The target is a K-box domain-containing protein from Aegilops tauschii subsp. strangulata.

Target sequence: MLVIPELEQEVKLQSESKSTRKELRHLRMERDSVEDTIHRLEWSLQFEDLTENEKGKLLSEHDNLLQKLKGIRCLLRDAQMQHHQKFHKVWGQLMKTGYQNSRFAHQVMYL

Starting minibinder sequence: SEEEEVARNVKIIVLRSQMIHMLLFKIPEKEADKIDKELKKIKDKAMEYAGKDAKKVAELAEKALKLLAEVAEKVKKLLQ

Here is the predicted structure of the unmutated complex.
Amino acid sequence: MLVIPELEQEVKLQSESKSTRKELRHLRMERDSVEDTIHRLEWSLQFEDLTENEKGKLLSEHDNLLQKLKGIRCLLRDAQMQHHQKFHKVWGQLMKTGYQNSRFAHQVMYL
Amino acid sequence: SEEEEVARNVKIIVLRSQMIHMLLFKIPEKEADKIDKELKKIKDKAMEYAGKDAKKVAELAEKALKLLAEVAEKVKKLLQ
């Protein structure tokens, strides 16, 4: 049974959750920036008239960015999986308390 | 009993808050900050009234539901 101490804990955790949310937003922004850079490099490699030295430099940077993007995507995927598992658990607990708005609940569950 | 009703509504507020937090990752930071502030007000008021006014705590649980609905609608629009 939840009491005032658990509500106080939840208020404290809200600040920590905000910090975590900001970090994950940074990762999404970095992912988007890296994807944009990769697309620009791929366009240059395909359509620009490059010297062999210039082409070598772009291919090396392209490989570096692909590895960076893979790392960012893994971190985001892991966060999404943990988020989905936690959401499902919290949802089950809310339903046990007699929550009756099933249409709204259904909408939220599939986000 | 009145005490059981308050405990139930406090648990509902906490669960709805946790659901809101899990959805805030998907909306713009400025909107998420605004919602964080509103949600903190709900939780602070729930702590204030939990031993004093069961009807007020029930109203705060309903506010948390409305806020969750607003957040869910924002996320739905961003996914379209």

Every structure and every effect on binding described here comes from computational prediction, not from measurement.

The first step is K11I, which is predicted to bind worse than the starting design, our initial reference. The binder's K11, in helix 1, has no steady contact with the target, yet with isoleucine there the complex has no reliable pose. The contacts don't explain this loss.

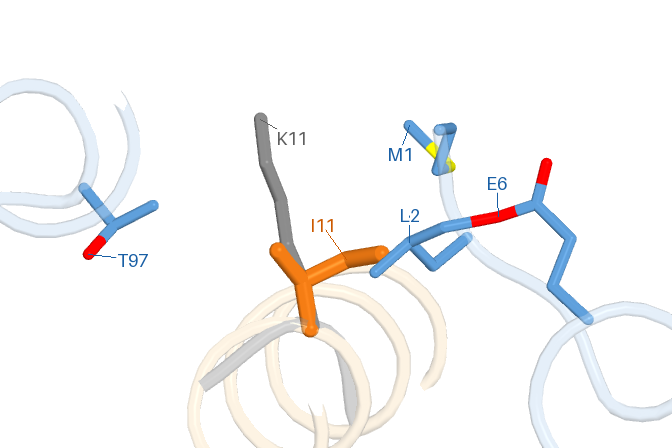
K11I overlaid on the reference pose near target M1, L2, E6 and T97, with the old side chain gray, the new one orange and target residues blue. These views use one predicted model apiece and draw its polar contacts as dashes; some don't hold up in repeat predictions, and the text doesn't count them.

If L15A, L24Y and D33E are tested together, they should come out behind the reference. In helix 1, L15 packs against target V90, Q93 and L94, and L24 against target R21; in helix 2, D33 forms salt bridges with target K18 and R21. The variant has no convincing placement. Alanine would give up much of leucine's hydrophobic contact, but any of the three mutations could be responsible.

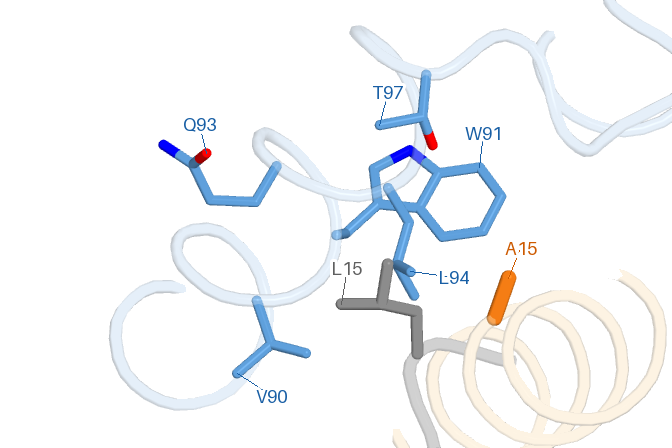
L15A with target V90, W91, Q93, L94 and T97.

My read on H21A with M47Q is a large gain in predicted affinity. In helix 1, H21 lay against target Q14, whereas alanine only grazes target S17. In helix 2, M47 rested on target L7 and E8; glutamine covers V3, I4 and L7 and hydrogen-bonds to the I4 backbone. The binder's D33 also trades target K18 for K22, and its E73 gains a hydrogen bond to target Q107. Removing the bulky histidine may let the helices settle better, though I can't separate the two effects. This design becomes the reference.

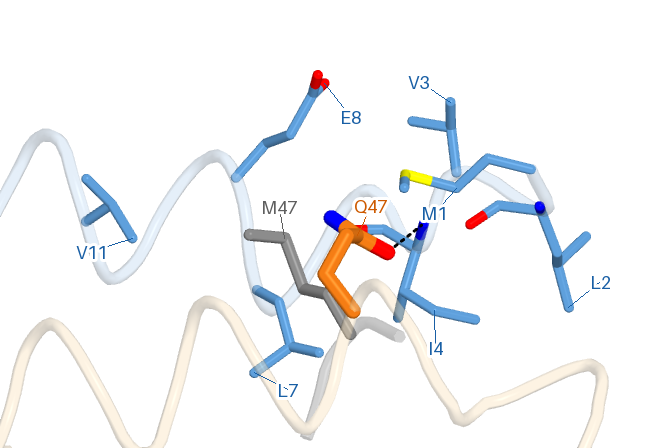
M47Q with target M1, L2, V3, I4, L7, E8 and V11.

Introduced together, L39P and E73K are a major predicted setback. The binder's L39 packs against target Q14, and E73, in helix 3, makes that new bond to target Q107. The variant finds no dependable pose. Proline in the middle of helix 2 probably disrupts its backbone hydrogen bonding, and the charge reversal may add to the damage.

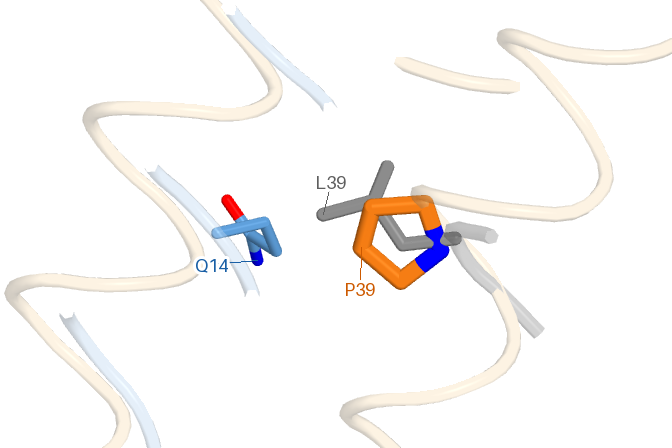
L39P with target Q14.

Versus the reference, A46F is predicted to bind far worse. The binder's A46, in helix 2, sits against target L7, and with phenylalanine the model cannot settle on a complex. I infer that this spot has room for a methyl group but not for a ring.

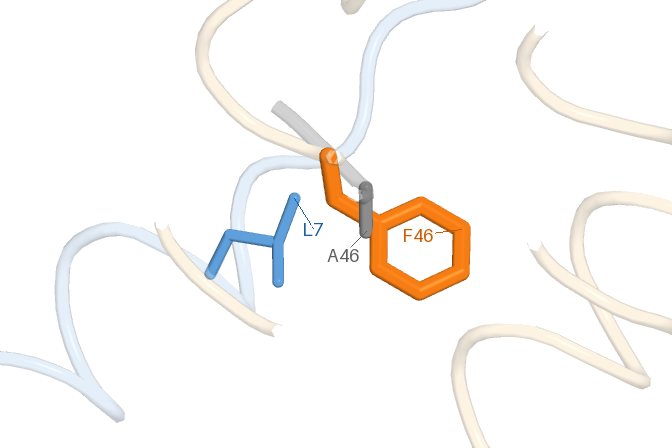
A46F with target L7.

With E29K, the binder appears in the prediction to hold the target much less tightly. E29, in helix 2, forms salt bridges with target R21, K22 and R25. Lysine puts a positive charge against this basic patch, and repulsion is the likely reason that no clear pose survives.

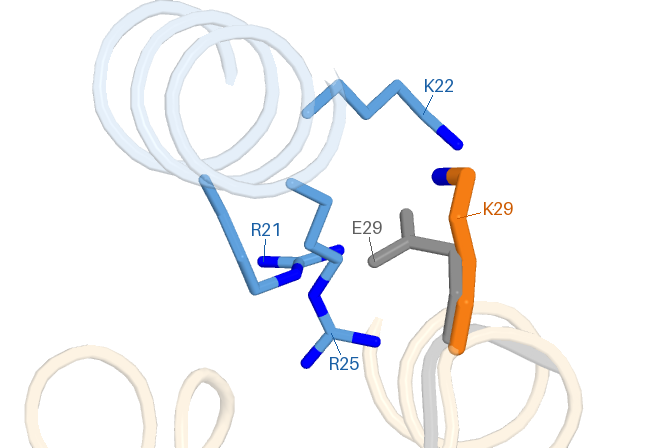
E29K overlaid on the reference pose with target R21, K22 and R25.

Relative to the reference, the combination of M22L, D36S and Q47M is expected to bind about the same. Leucine in helix 1 keeps methionine's packing against target H83, K86 and F87 and adds V90. Serine in helix 2 keeps the hydrogen bonds to target Q14 but loses the salt bridge to R21. M47 returns to target L7 and E8, without the bond to I4. Each swap may be mild, or their effects may cancel. The reference stays.

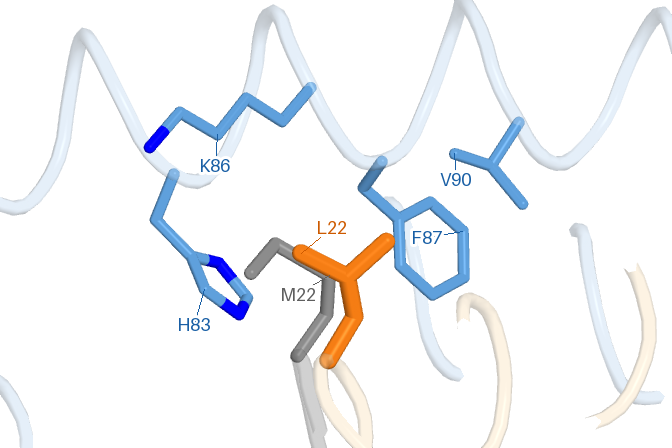
M22L with target H83, K86, F87 and V90.

Put to the test, Q18N with A72P should fall far behind the reference. The binder's Q18, in helix 1, hydrogen-bonds to target E10 and touches V90; the shorter asparagine retains only V90. Proline loses A72's faint contact with target Q107 and V108 and may distort helix 3, where E73 and V75 also lose target contacts. Either mutation could account for the result.

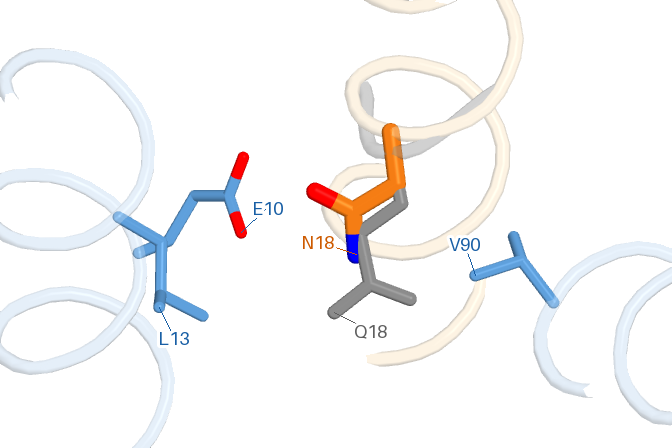
Q18N with target E10, L13 and V90.

For M19L with Q47E, I read the prediction as a loss in affinity. Leucine in helix 1 keeps M19's contacts with target F87, V90 and W91 and adds F104. Glutamate, however, loses Q47's hold on target V3, I4 and L7. The pose shifts, and the binder's S17 no longer bonds to target E10. I suspect the charge, which suits a greasy patch beside target E8 poorly, but it isn't tested alone.

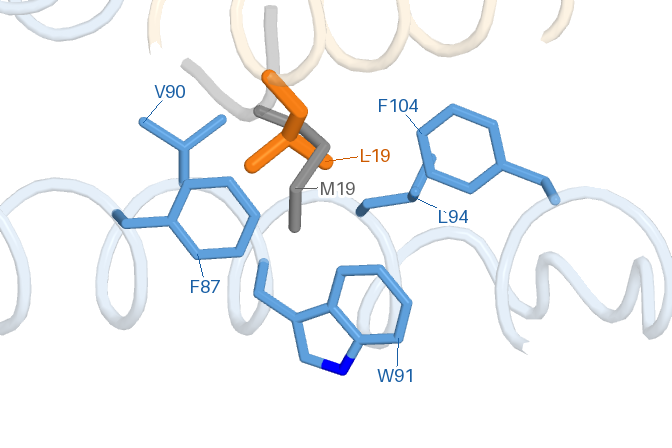
M19L with target F87, V90, W91, L94 and F104.

In this binder, R16Y with K40D is a predicted setback. R16, in helix 1, only brushes target L94 and Y99, whereas tyrosine packs against both and hydrogen-bonds to Y99. In helix 2, aspartate replaces K40's slight contact with target V11 and Q14 by a hydrogen bond to Q14. Both look attractive locally, but the binder's A32, K43 and Q47 each lose an interaction, so the cost may lie along helix 2.

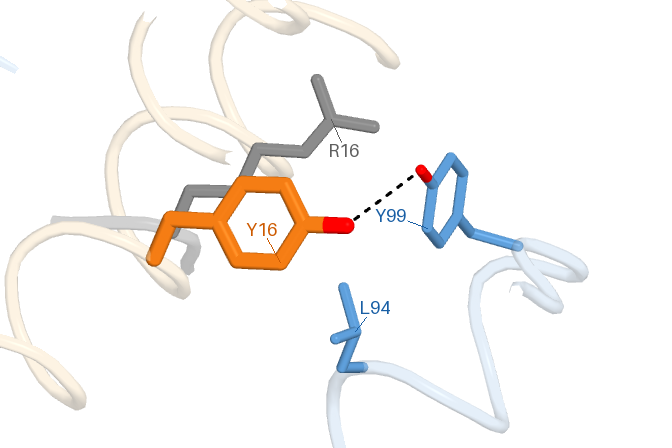
R16Y with target L94 and Y99.

Against the reference, D36S, E48K and A50I together are computed to bind far worse. Serine again keeps target Q14 and gives up R21. Binder position 48 has no steady contact before or after, and isoleucine in the following loop extends A50's contact from target I4 to L2. Farther off, the binder's E29 loses its salt bridge to target K22. Since D36S was tolerated in other company, I lean toward the other two mutations as the cause.

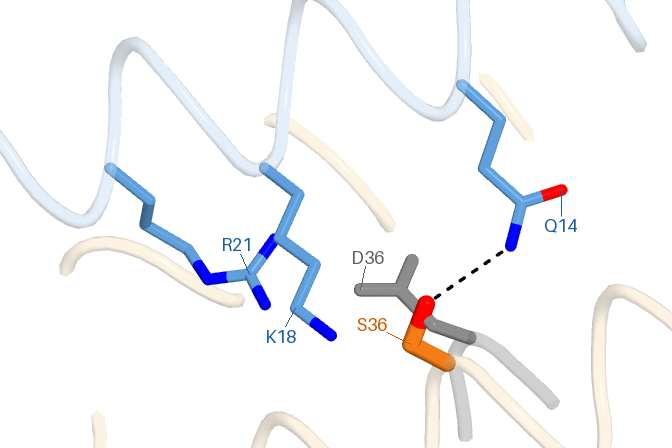
D36S with target Q14, K18 and R21.

With M22N and E29W, the modelled binder holds the target much less tightly, and its placement becomes uncertain. Asparagine puts a short polar group where M22 packs against target H83, K86 and F87. Tryptophan removes the charge that complements target R21, K22 and R25. Both changes plausibly hurt.

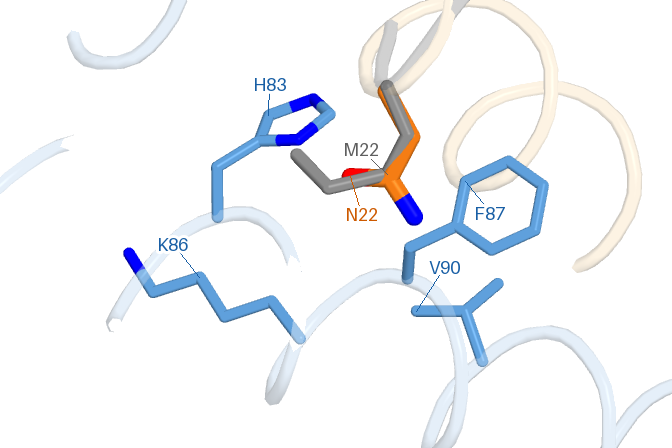
M22N overlaid on the reference pose with target H83, K86, F87 and V90.

Compared with the reference, M19W with Q47V is expected to bind far worse. Tryptophan touches target W91 and L94 but abandons F87 and V90, which suggests it is too large for methionine's niche. Valine reaches only target L7, losing V3 and I4. The binder's S17 also loses its bond to target E10, and the blame can't be divided.

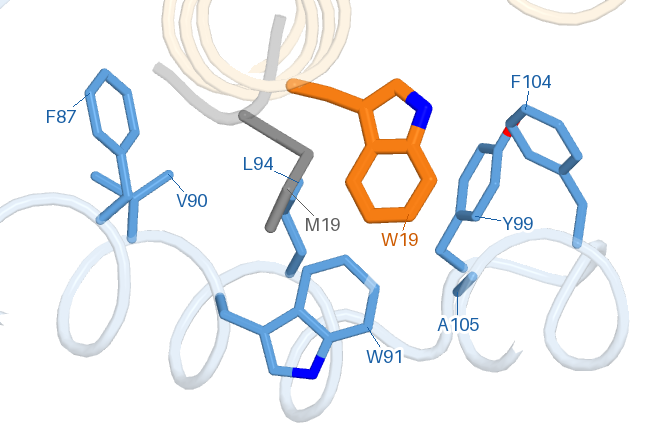
M19W with target F87, V90, W91, L94, Y99, F104 and A105.

If L68F is tested, it should come out ahead of the reference. In helix 3, leucine lay against target F104, whereas phenylalanine packs against Y99. The binder's F25 and K26 gain contacts around target Q107, V108 and L111, although the hydrogen bonds from M22 to target H83 and from E73 to target Q107 disappear. This mutation comes alone, so it earns the credit, probably because a larger aromatic side chain fits this aromatic surface better. It joins the reference.

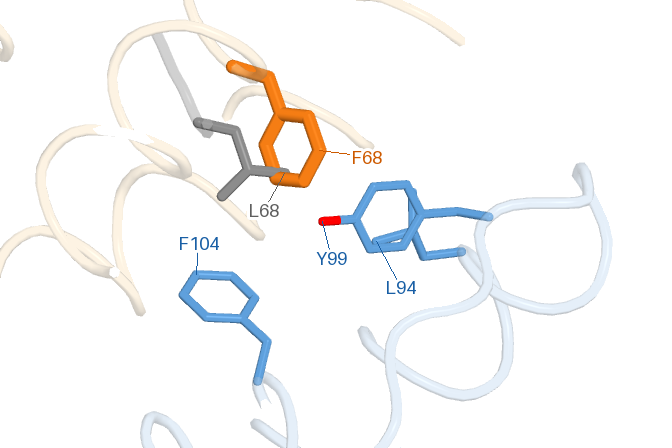
L68F with target L94, Y99 and F104.

My reading of D36V with Q47K is a large loss in predicted affinity, with no trustworthy pose. Valine cannot reproduce D36's side-chain bonding to target Q14 and R21, and it is a poorer helix former than many residues. Lysine brings a charge to Q47's place on target V3, I4 and L7. Either could unseat helix 2.

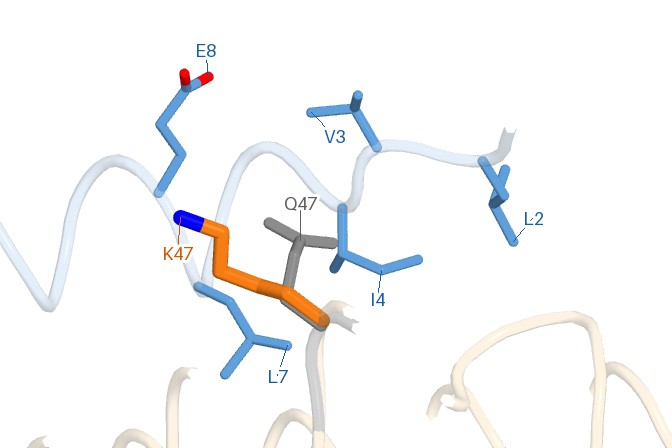
Q47K overlaid on the reference pose with target L2, V3, I4, L7 and E8.

Introduced as a set, A21P, L24R and V75E are a severe predicted setback. No well-defined complex emerges, and each is suspect. Proline may kink helix 1 where it passes target S17, arginine replaces a leucine lying against the positive target R21, and glutamate puts a charge where V75, in helix 3, meets target F104.

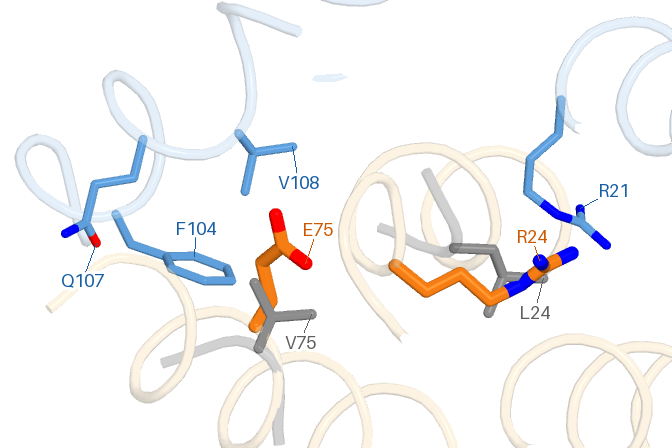
L24R and V75E overlaid on the reference pose with target R21, F104, Q107 and V108.

Versus the reference, M22D is predicted to bind worse. Aspartate still touches target H83 and F87 and hydrogen-bonds to H83 and W91, but it loses K86, while the binder's M19 slips off target V90. The new bonds probably don't repay the cost of partly burying a charge, which fits with leucine being tolerated here and asparagine appearing in a losing pair.

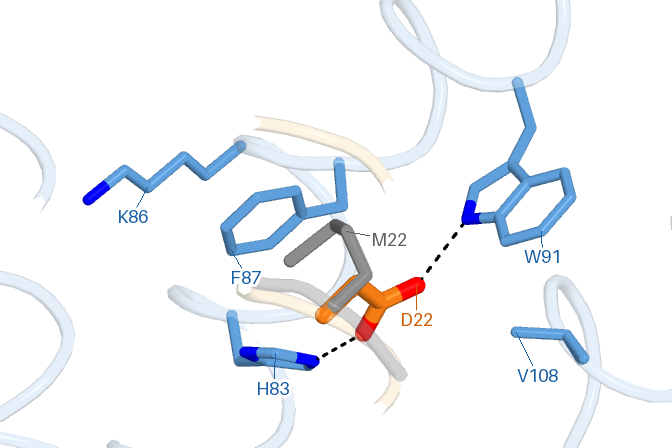
M22D with target H83, K86, F87, W91 and V108.

With L23V, E29D and Q47M, the binder appears in the model to hold the target more tightly. Valine in helix 1 keeps L23's contacts with target F104 and V108. Aspartate preserves E29's salt bridge to target K22 and its packing on R25. Methionine gives up the backbone bond to target I4 but lies across I4, L7 and E8. The binder's F68 now also reaches target F104, while D36 loses its salt bridge to target R21. The gain may reflect a snugger overall fit, and it belongs to the three jointly. All are kept.

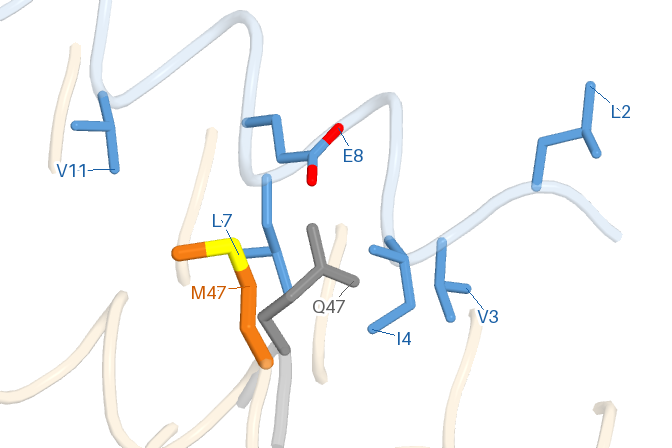
Q47M with target L2, V3, I4, L7, E8 and V11.

That design is the best of the run, with a confidently modelled interface and far better predicted binding than the start. It carries H21A, L23V, E29D and L68F, with position 47 back at methionine.

Final sequence: SEEEEVARNVKIIVLRSQMIAMVLFKIPDKEADKIDKELKKIKDKAMEYAGKDAKKVAELAEKALKLFAEVAEKVKKLLQ

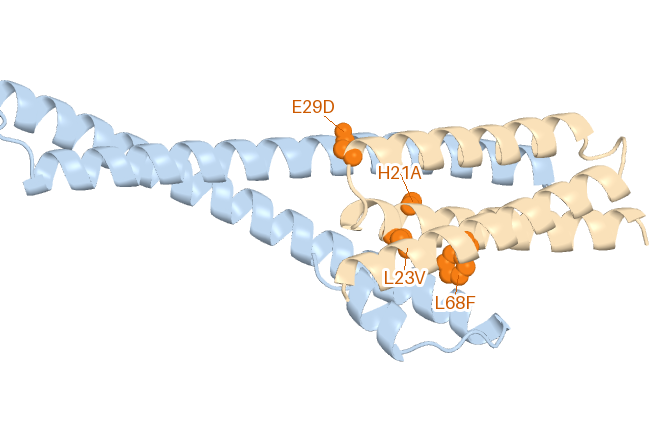
The whole final complex, with the target pale blue, the binder pale orange and side chains that differ from the start as orange spheres.

The predictions favor a binder that covers the target's hydrophobic face, from F87 through F104 to V108, with nonpolar side chains: leucine at binder position 15, methionine at 19, methionine or leucine at 22, valine at 23 and phenylalanine at 68. Along the target's first helix, they favor a small residue at binder position 46 against target L7 and a long, uncharged one at 47. The best design also keeps alanine at 21, with its S17, Q18, D36 and K43 bonding to target E10 and Q14. The basic patch at target R21, K22 and R25 calls for acidic partners at binder positions 29 and 33.

The clearest things to avoid are a positive charge at binder position 29, a ring at 46, aspartate at 22 and, for unexplained reasons, isoleucine at 11. Prolines within helices, tryptophan at 19 and charges at 47 also look unfavorable in the predictions, though they appear only alongside other mutations.